Interviewer: A proline in a target loop lies against several of this nanobody's aromatic side chains. The target is ferrous iron transport protein A: MKVGENVSDGFVMELCGNRAAWQIELDGVESIDLEVVGNRIESAGYEVGIRNRLCWTFTGPCDLTLYPSGKLLVKTEDKDLAAEVAKKHVTEWAC

The starting nanobody is: EVQLVESGGGLVQAGGSLRLSCVASGISLRGKLTAWYRQPPGNERDWVATIFKDSTRYADSVKGRFTVSRDNAKNTLYLQMNSLEPEDTATYYCWDFRDSIWGQGTLVTVSS

Structure prediction before any mutation:
């Protein structure tokens, strides 16, 4: 069950098994600096919850979880909302 | 060029109500991910409410008291604030997710 954002967009989105979230995987990215990327997300207006080397979690317009691989979990059932977040992640946060 | 202009702030007594407006120009708010934030004096900016299409989401501290809405014809985002408390005192900002654009803010002061 894949919502096909192609390589030209720089990410792939997949609905998680519980259907309450979208998993955003960045194309061509193997790892990121959690502190650098996490701080960018925080500066965009999110409140950080859990903050450790395994993941950072965020509360805000929609809840997020960021992983060291650059993977981002977006807690929403709305594909279009998840796509908006994914584009922001690729272009502004993870770059 | 995208611009967001907030208005409707002012002084209100605890228990009172205010409606904030955010007029957008340069973009259509229809279907967009937009939000209200607030910055209490001397504190960091906190998320308050989000609207995307017809879906809304609220911070726990304002649930049941605040309502976000949008008038597509006026290209305006609203925040209806009821049962105001002194802790709601803050400068309120409208925010557009795609462009990361903030308005200038509108000050709300809630007196006891």
């Amino acid at each position: 069950m894949k919502v096909g954002e192609n390589v030209s967009d720089g990410f792939v989105m997949e609905l998680c098994g519980n259907r309450a979230a979208w998993q955003i995987e960045l194309d061509g990215v193997e790892s990121i600096d959690l502190e650098v990327v996490g701080n960018r997300i925080e500066s965009a207006g999110y409140e950080v919850g859990i903050r450790n080397r395994l993941c950072w979690t965020f509360t805000g317009p929609c809840d997020l979880t960021l992983y060291p691989s650059g993977k981002l979990l977006v807690k929403t059932e709305d594909k279009d909302l998840a796509a908006e977040v994914a584009k922001k992640h690729v272009t502004e946060w993870a770059c | 060029e995208v611009q967001l202009v907030e208005s409707g702030g002012g002084l209100v007594q605890a228990g009172g109500s205010l409606r904030l407006s955010c007029v957008a120009s340069g973009i259509s708010l229809r279907g967009k991910l937009t939000a209200w934030y607030r910055q209490p004096p001397g504190n960091e900016r906190d998320w308050v409410a989000t609207i995307f299409k017809d879906s809304t989401r609220y911070a726990d501290s304002v649930k049941g008291r605040f309502t976000v809405s949008r008038d597509n014809a006026k290209n305006t985002l609203y925040l209806q604030m009821n049962s105001l408390e002194p802790e709601d005192t803050a400068t309120y900002y409208c925010w557009d997710f795609r462009d990361s654009i903030w308005g200038q803010g509108t000050l709300v002061t809630v007196s006891s």

What are we judging?

Designer: Replacements in the nanobody, each compared with the working design, the best so far. Structures and effects on binding are all computer predictions, not measurements. Numbering runs sequentially along each chain, without an antibody scheme.

Interviewer: How does Trp95→Met in CDR3 affect predicted binding?

Designer: It is essentially unaffected. Tryptophan rests on that target proline, Pro61, while methionine only grazes the target's Ala44. The ring contact seems dispensable, but Trp95 stays.

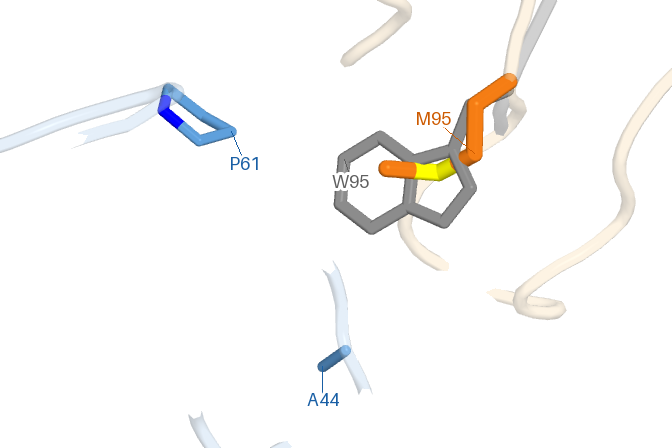
Trp95→Met near Ala44 and Pro61, with the old side chain gray, the new one orange and target residues blue. Throughout, dashed lines are the polar contacts of just the one model drawn; only those that persist from model to model count as bonds in the text.

Interviewer: Is Phe52→Arg in CDR2 bad news?

Designer: Yes, predicted binding suffers. Phenylalanine lies against the target's Asp78, Asp80 and Leu81; with arginine, no reliable pose emerges. Despite the nearby acids, a ring may suit this spot better than a charge.

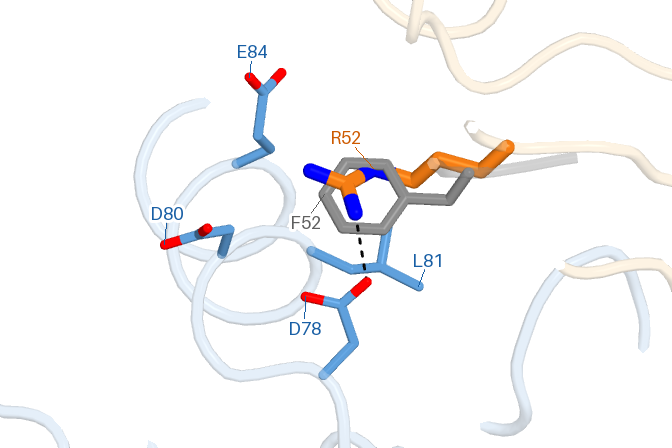
Phe52→Arg near Asp78, Asp80, Leu81 and Glu84.

Interviewer: Is binding predicted to improve with Lys53→Arg next door?

Designer: No, it worsens. Lysine forms salt bridges to the target's Asp78 and Asp80, whereas arginine reaches only Asp80. The charge is unchanged, so its bulkier tip may fit less well.

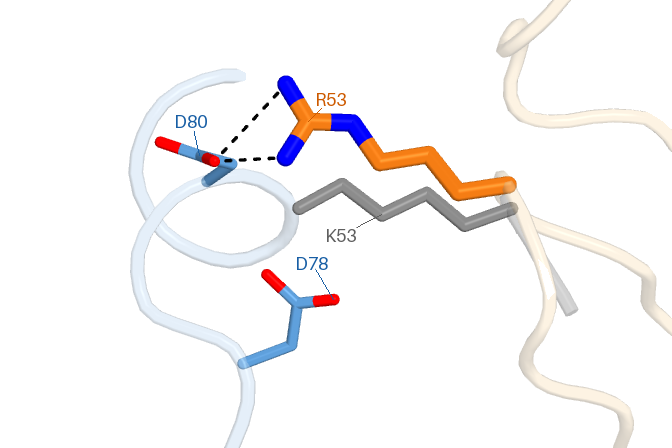
Lys53→Arg near Asp78 and Asp80.

Interviewer: What does Phe52→Tyr do to computed affinity?

Designer: Very little. Tyrosine preserves the ring's contacts and adds packing and a hydrogen bond to the target's Glu84. An exposed hydrogen bond competes with water, which may be why it brings no gain. Phe52 stays.

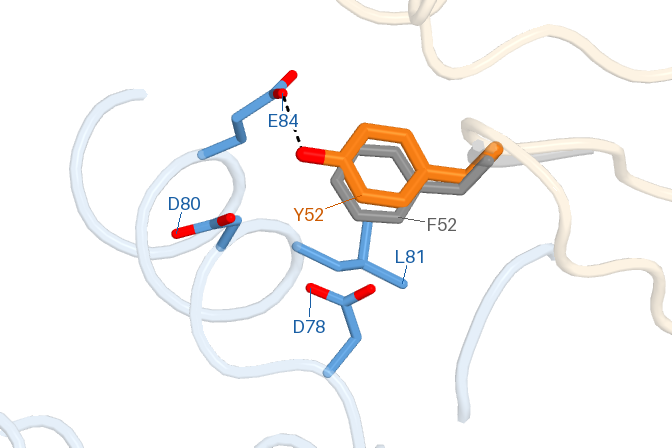
Phe52→Tyr near Asp78, Asp80, Leu81 and Glu84.

Interviewer: Does Lys53→Met/Phe97→His hurt?

Designer: Yes, predicted binding falls sharply, and the pose becomes uncertain. Methionine cannot form Lys53's salt bridges. Histidine is more polar than CDR3's Phe97, which nestles against the target's Glu84, Val85, Lys88 and Trp93. Either could be responsible.

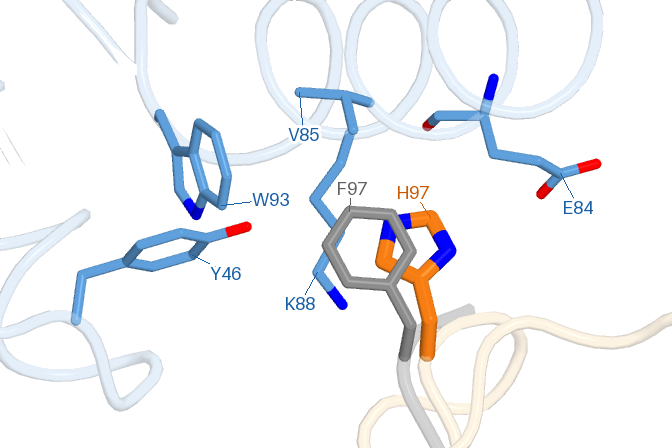
Phe97→His, overlaid on the earlier pose, near Glu84, Val85, Lys88 and Trp93.

Interviewer: Should Leu33→Trp/Arg98→Asn bind better?

Designer: No, it is predicted to bind worse, without a dependable pose. Leu33 in CDR1 touches the target's Leu81, and Arg98 in CDR3 hydrogen-bonds to the target's Lys88 through its backbone. Tryptophan might crowd the site, but this trial cannot separate the replacements.

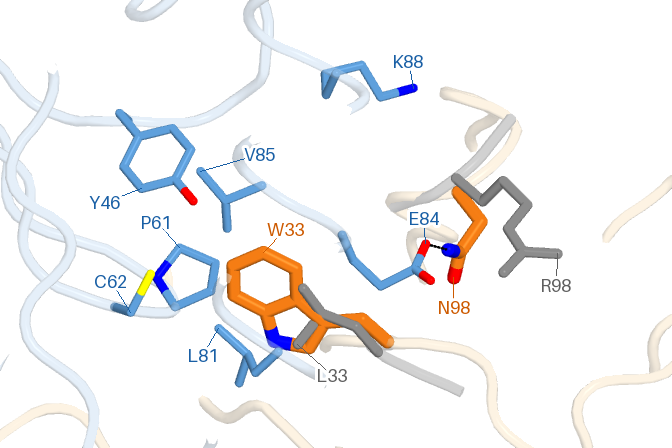
Leu33→Trp/Arg98→Asn near Pro61, Leu81, Val85 and Lys88.

Interviewer: Which way does Phe97→Leu move predicted binding?

Designer: Up, and this becomes the working design. Leucine keeps the same target partners, Glu84, Val85, Lys88 and Trp93, and the backbone hydrogen bond to Lys88. The nanobody's Thr50 also gains a hydrogen bond to the backbone of target Pro61. Perhaps a smaller nonpolar side chain lets the surfaces settle together.

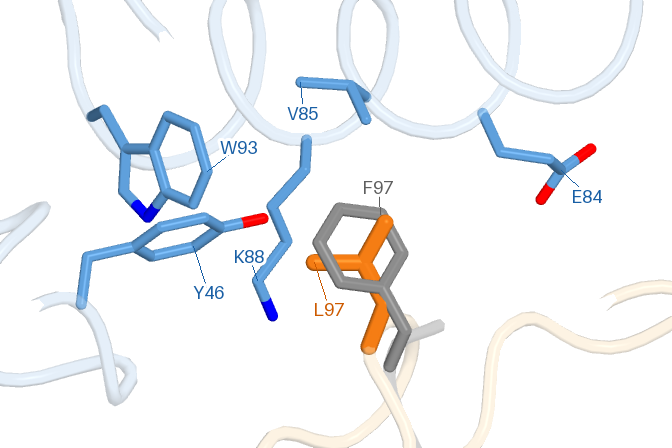
Phe97→Leu near Glu84, Val85, Lys88 and Trp93.

Interviewer: Is Arg57→Tyr in CDR2 a setback?

Designer: Yes, a large one in the prediction, leaving no trustworthy pose. Arginine makes a salt bridge to the target's Asp63 and a hydrogen bond to its Gly60 backbone. Neutral tyrosine cannot supply that charge pairing.

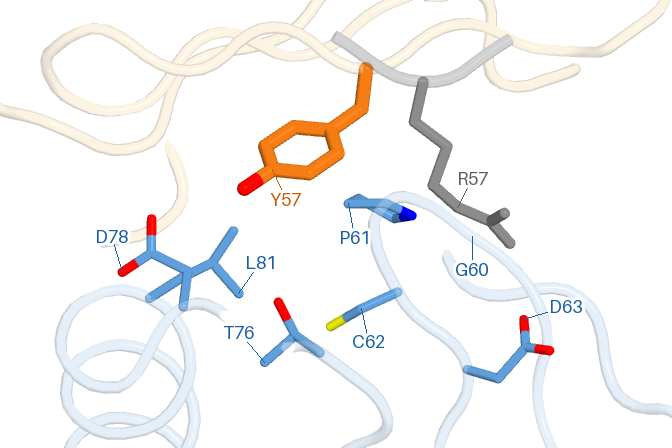
Arg57→Tyr near Gly60, Pro61 and Asp63.

Interviewer: Is binding expected to strengthen with Leu97→Asn?

Designer: No, it weakens greatly, and the binder cannot be placed with confidence. Asparagine is about leucine's size but polar, suggesting that the patch around the target's Val85 and Trp93 needs a nonpolar partner.

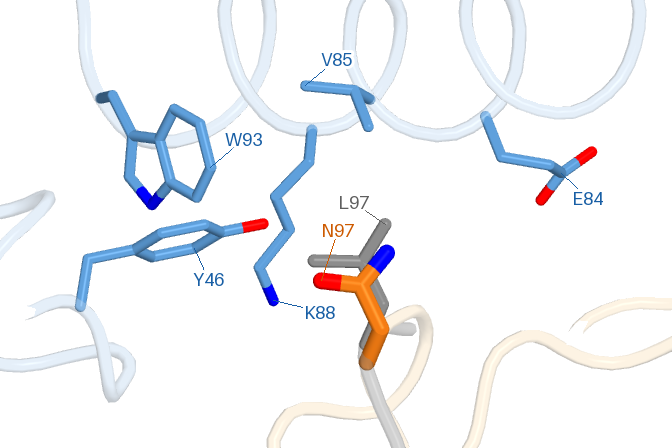
Leu97→Asn, overlaid on the earlier pose, near Val85, Lys88 and Trp93.

Interviewer: How does modelled affinity respond to Leu33→Val/Arg98→Val?

Designer: It drops. Val33 touches the target's Glu84 instead of Leu81, and the nanobody's Thr50 loses its hydrogen bond to Pro61. Val98 retains the backbone bond to Lys88. Lost leucine packing is a plausible cause, though neither replacement is isolated.

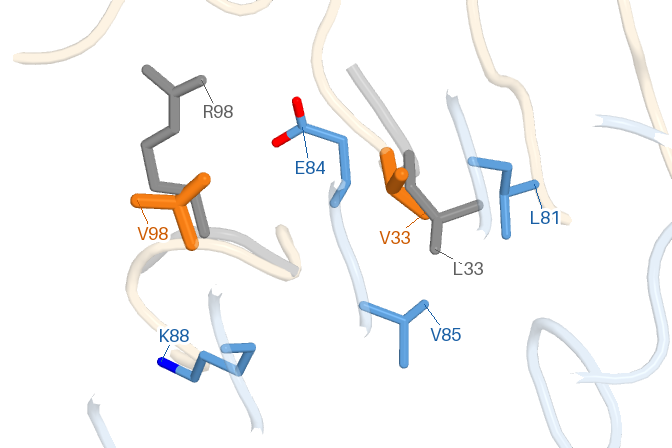
Leu33→Val/Arg98→Val near Leu81, Glu84, Val85 and Lys88.

Interviewer: Does Phe52→Met/Ser100→Ile cost anything?

Designer: Yes, a great deal of predicted affinity, and no convincing pose remains. Methionine lacks the flat ring that lies on the target's Leu81, while isoleucine lacks the hydroxyl with which CDR3's Ser100 can hydrogen-bond to the target's Lys88. Both may matter.

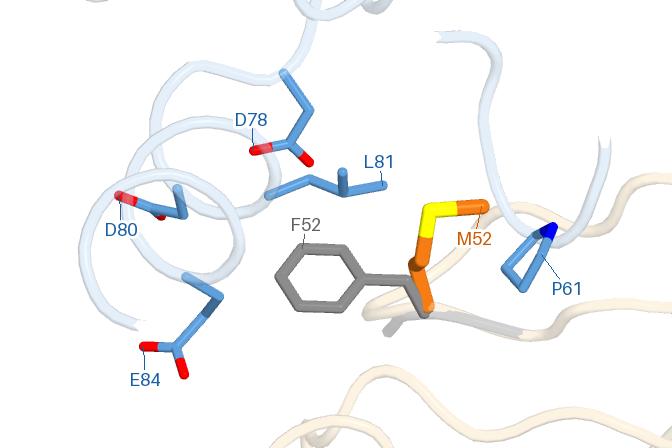
Phe52→Met, overlaid on the earlier pose, near Asp78, Asp80 and Leu81.

Interviewer: Does Lys53→Asn/Leu97→Phe tighten predicted binding?

Designer: No, it is far weaker, with an unresolved pose. Asparagine gives up Lys53's remaining salt bridge, to the target's Asp80, and phenylalanine undoes the earlier gain. Since Phe97 docks in the starting design, losing lysine probably contributes.

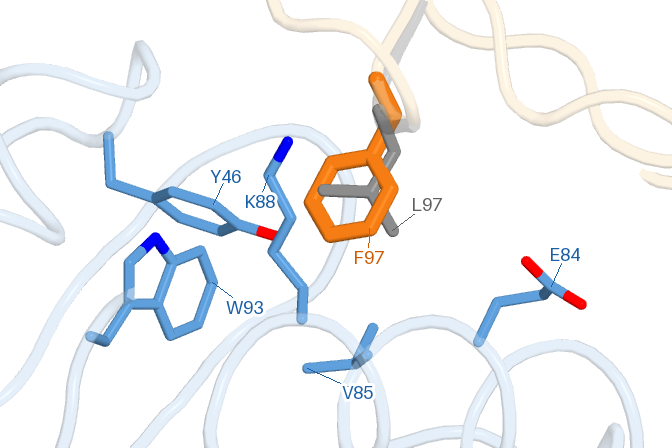
Leu97→Phe near Glu84, Val85, Lys88 and Trp93.

Interviewer: What is the predicted effect of Arg57→Val?

Designer: Binding falls steeply, with no credible pose. Short, neutral valine cannot reproduce arginine's bonds to the target's Gly60 and Asp63. Taken with tyrosine, this suggests that the position needs a long, positive side chain.

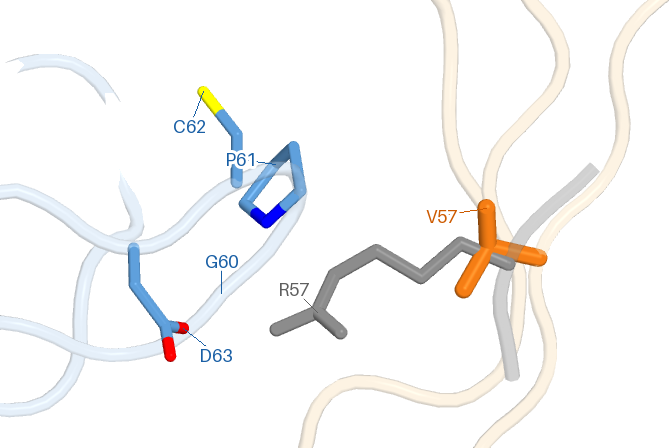
Arg57→Val near Gly60, Pro61 and Asp63.

Interviewer: Is Asp99→Asn in CDR3 harmful?

Designer: No, it is neutral in the prediction. Both side chains merely brush the target's Lys88, so the negative charge apparently adds little. The working design is unchanged.

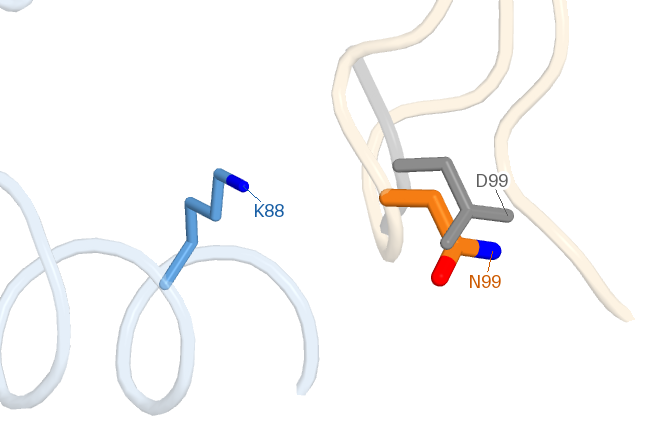
Asp99→Asn near Lys88.

Interviewer: Does Arg30→Glu/Asp99→Asn give better computed binding?

Designer: Yes, and both replacements enter the working design. Asn99 still only skims the target's Lys88 and is neutral alone, which points to Glu30 in CDR1, by itself or in combination. Yet neither arginine nor glutamate there holds a steady target contact, so contacts don't explain the gain.

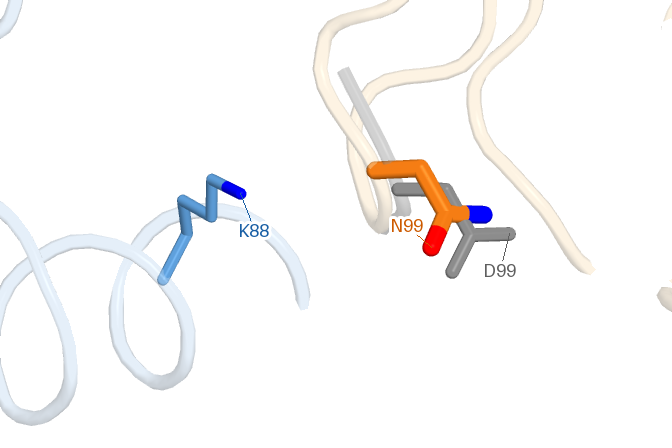
Asp99→Asn near Lys88.

Interviewer: Where does Thr34→Leu/Ser55→Val take predicted affinity?

Designer: Down. Neither position, in CDR1 and CDR2 respectively, consistently touches the target before or after. Swapping small polar residues for greasy ones might disturb the loops, but that is conjecture.

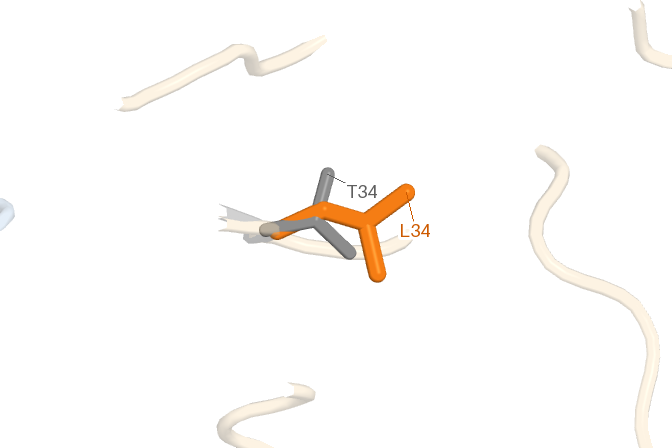
Thr34→Leu, with no target residue close enough to draw.

Interviewer: Is Asp54→Ser/Ser55→Val in CDR2 bad for binding?

Designer: Yes, the prediction worsens. Old and new residues alike lack lasting target contacts. Val55 is shared with the previous trial, making it a suspect, but it never appears alone.

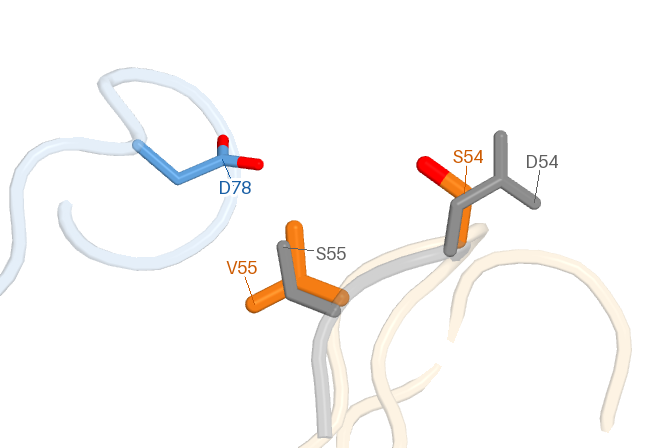
Asp54→Ser/Ser55→Val near Asp78.

Interviewer: Is the nanobody predicted to hold on better with Asp54→Ser/Thr56→Leu?

Designer: No, worse. Neither CDR2 position engages the target steadily, before or after, but the neighbouring Lys53 stops packing against the target's Asp80. These residues may help position the loop.

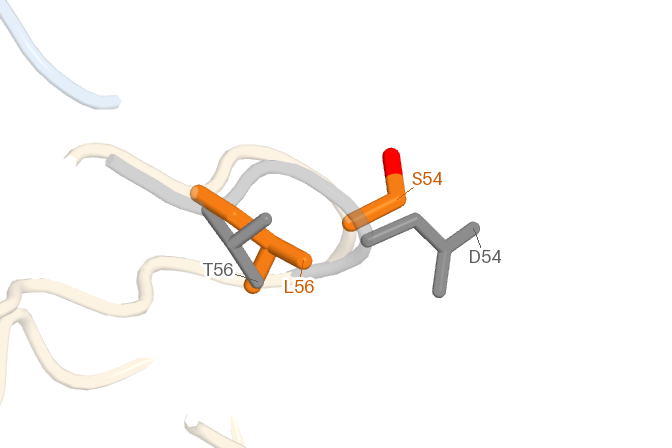
Asp54→Ser/Thr56→Leu, with no target residue close enough to draw.

Interviewer: Which design comes out best overall?

Designer: The one carrying Arg30→Glu/Phe97→Leu/Asp99→Asn. It is predicted to bind far better than the start, with moderate confidence in its interface: EVQLVESGGGLVQAGGSLRLSCVASGISLEGKLTAWYRQPPGNERDWVATIFKDSTRYADSVKGRFTVSRDNAKNTLYLQMNSLEPEDTATYYCWDLRNSIWGQGTLVTVSS

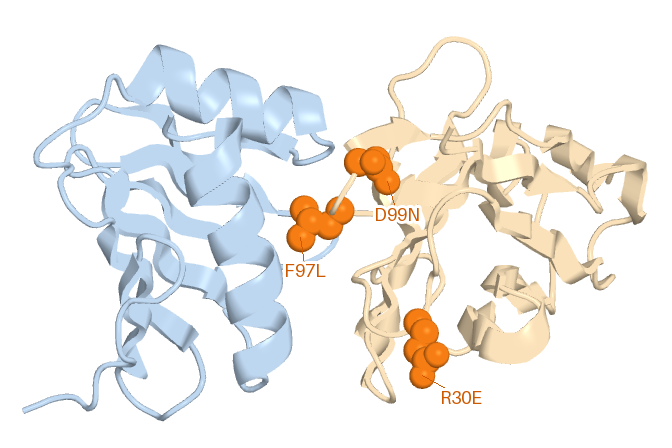
The final complex, with the target pale blue, the binder pale orange and side chains that differ from the start as orange spheres.

Interviewer: What does this target want from a binder?

Designer: The predictions favor nonpolar packing supported by well-placed positive charges. The nanobody's Tyr37, Trp47, Thr50 and Trp95 surround the target's Pro61, although methionine is tolerated at 95. Position 97 does best with leucine against the target's Val85 and Trp93. Position 52 prefers an aromatic ring, phenylalanine or tyrosine, beside the target's Leu81, which Leu33 also touches. Lys53 and Arg57 pair with the target's Asp80 and Asp63, while CDR3 hydrogen-bonds to its Lys88. Glu30 with Asn99 is favored for reasons that remain unclear.

The predictions argue against a polar residue at 97, arginine at 52 or 53, and neutral replacements at 57. They also suggest caution about neutralizing Lys53 or altering positions 54 to 56, though that evidence comes only from paired replacements.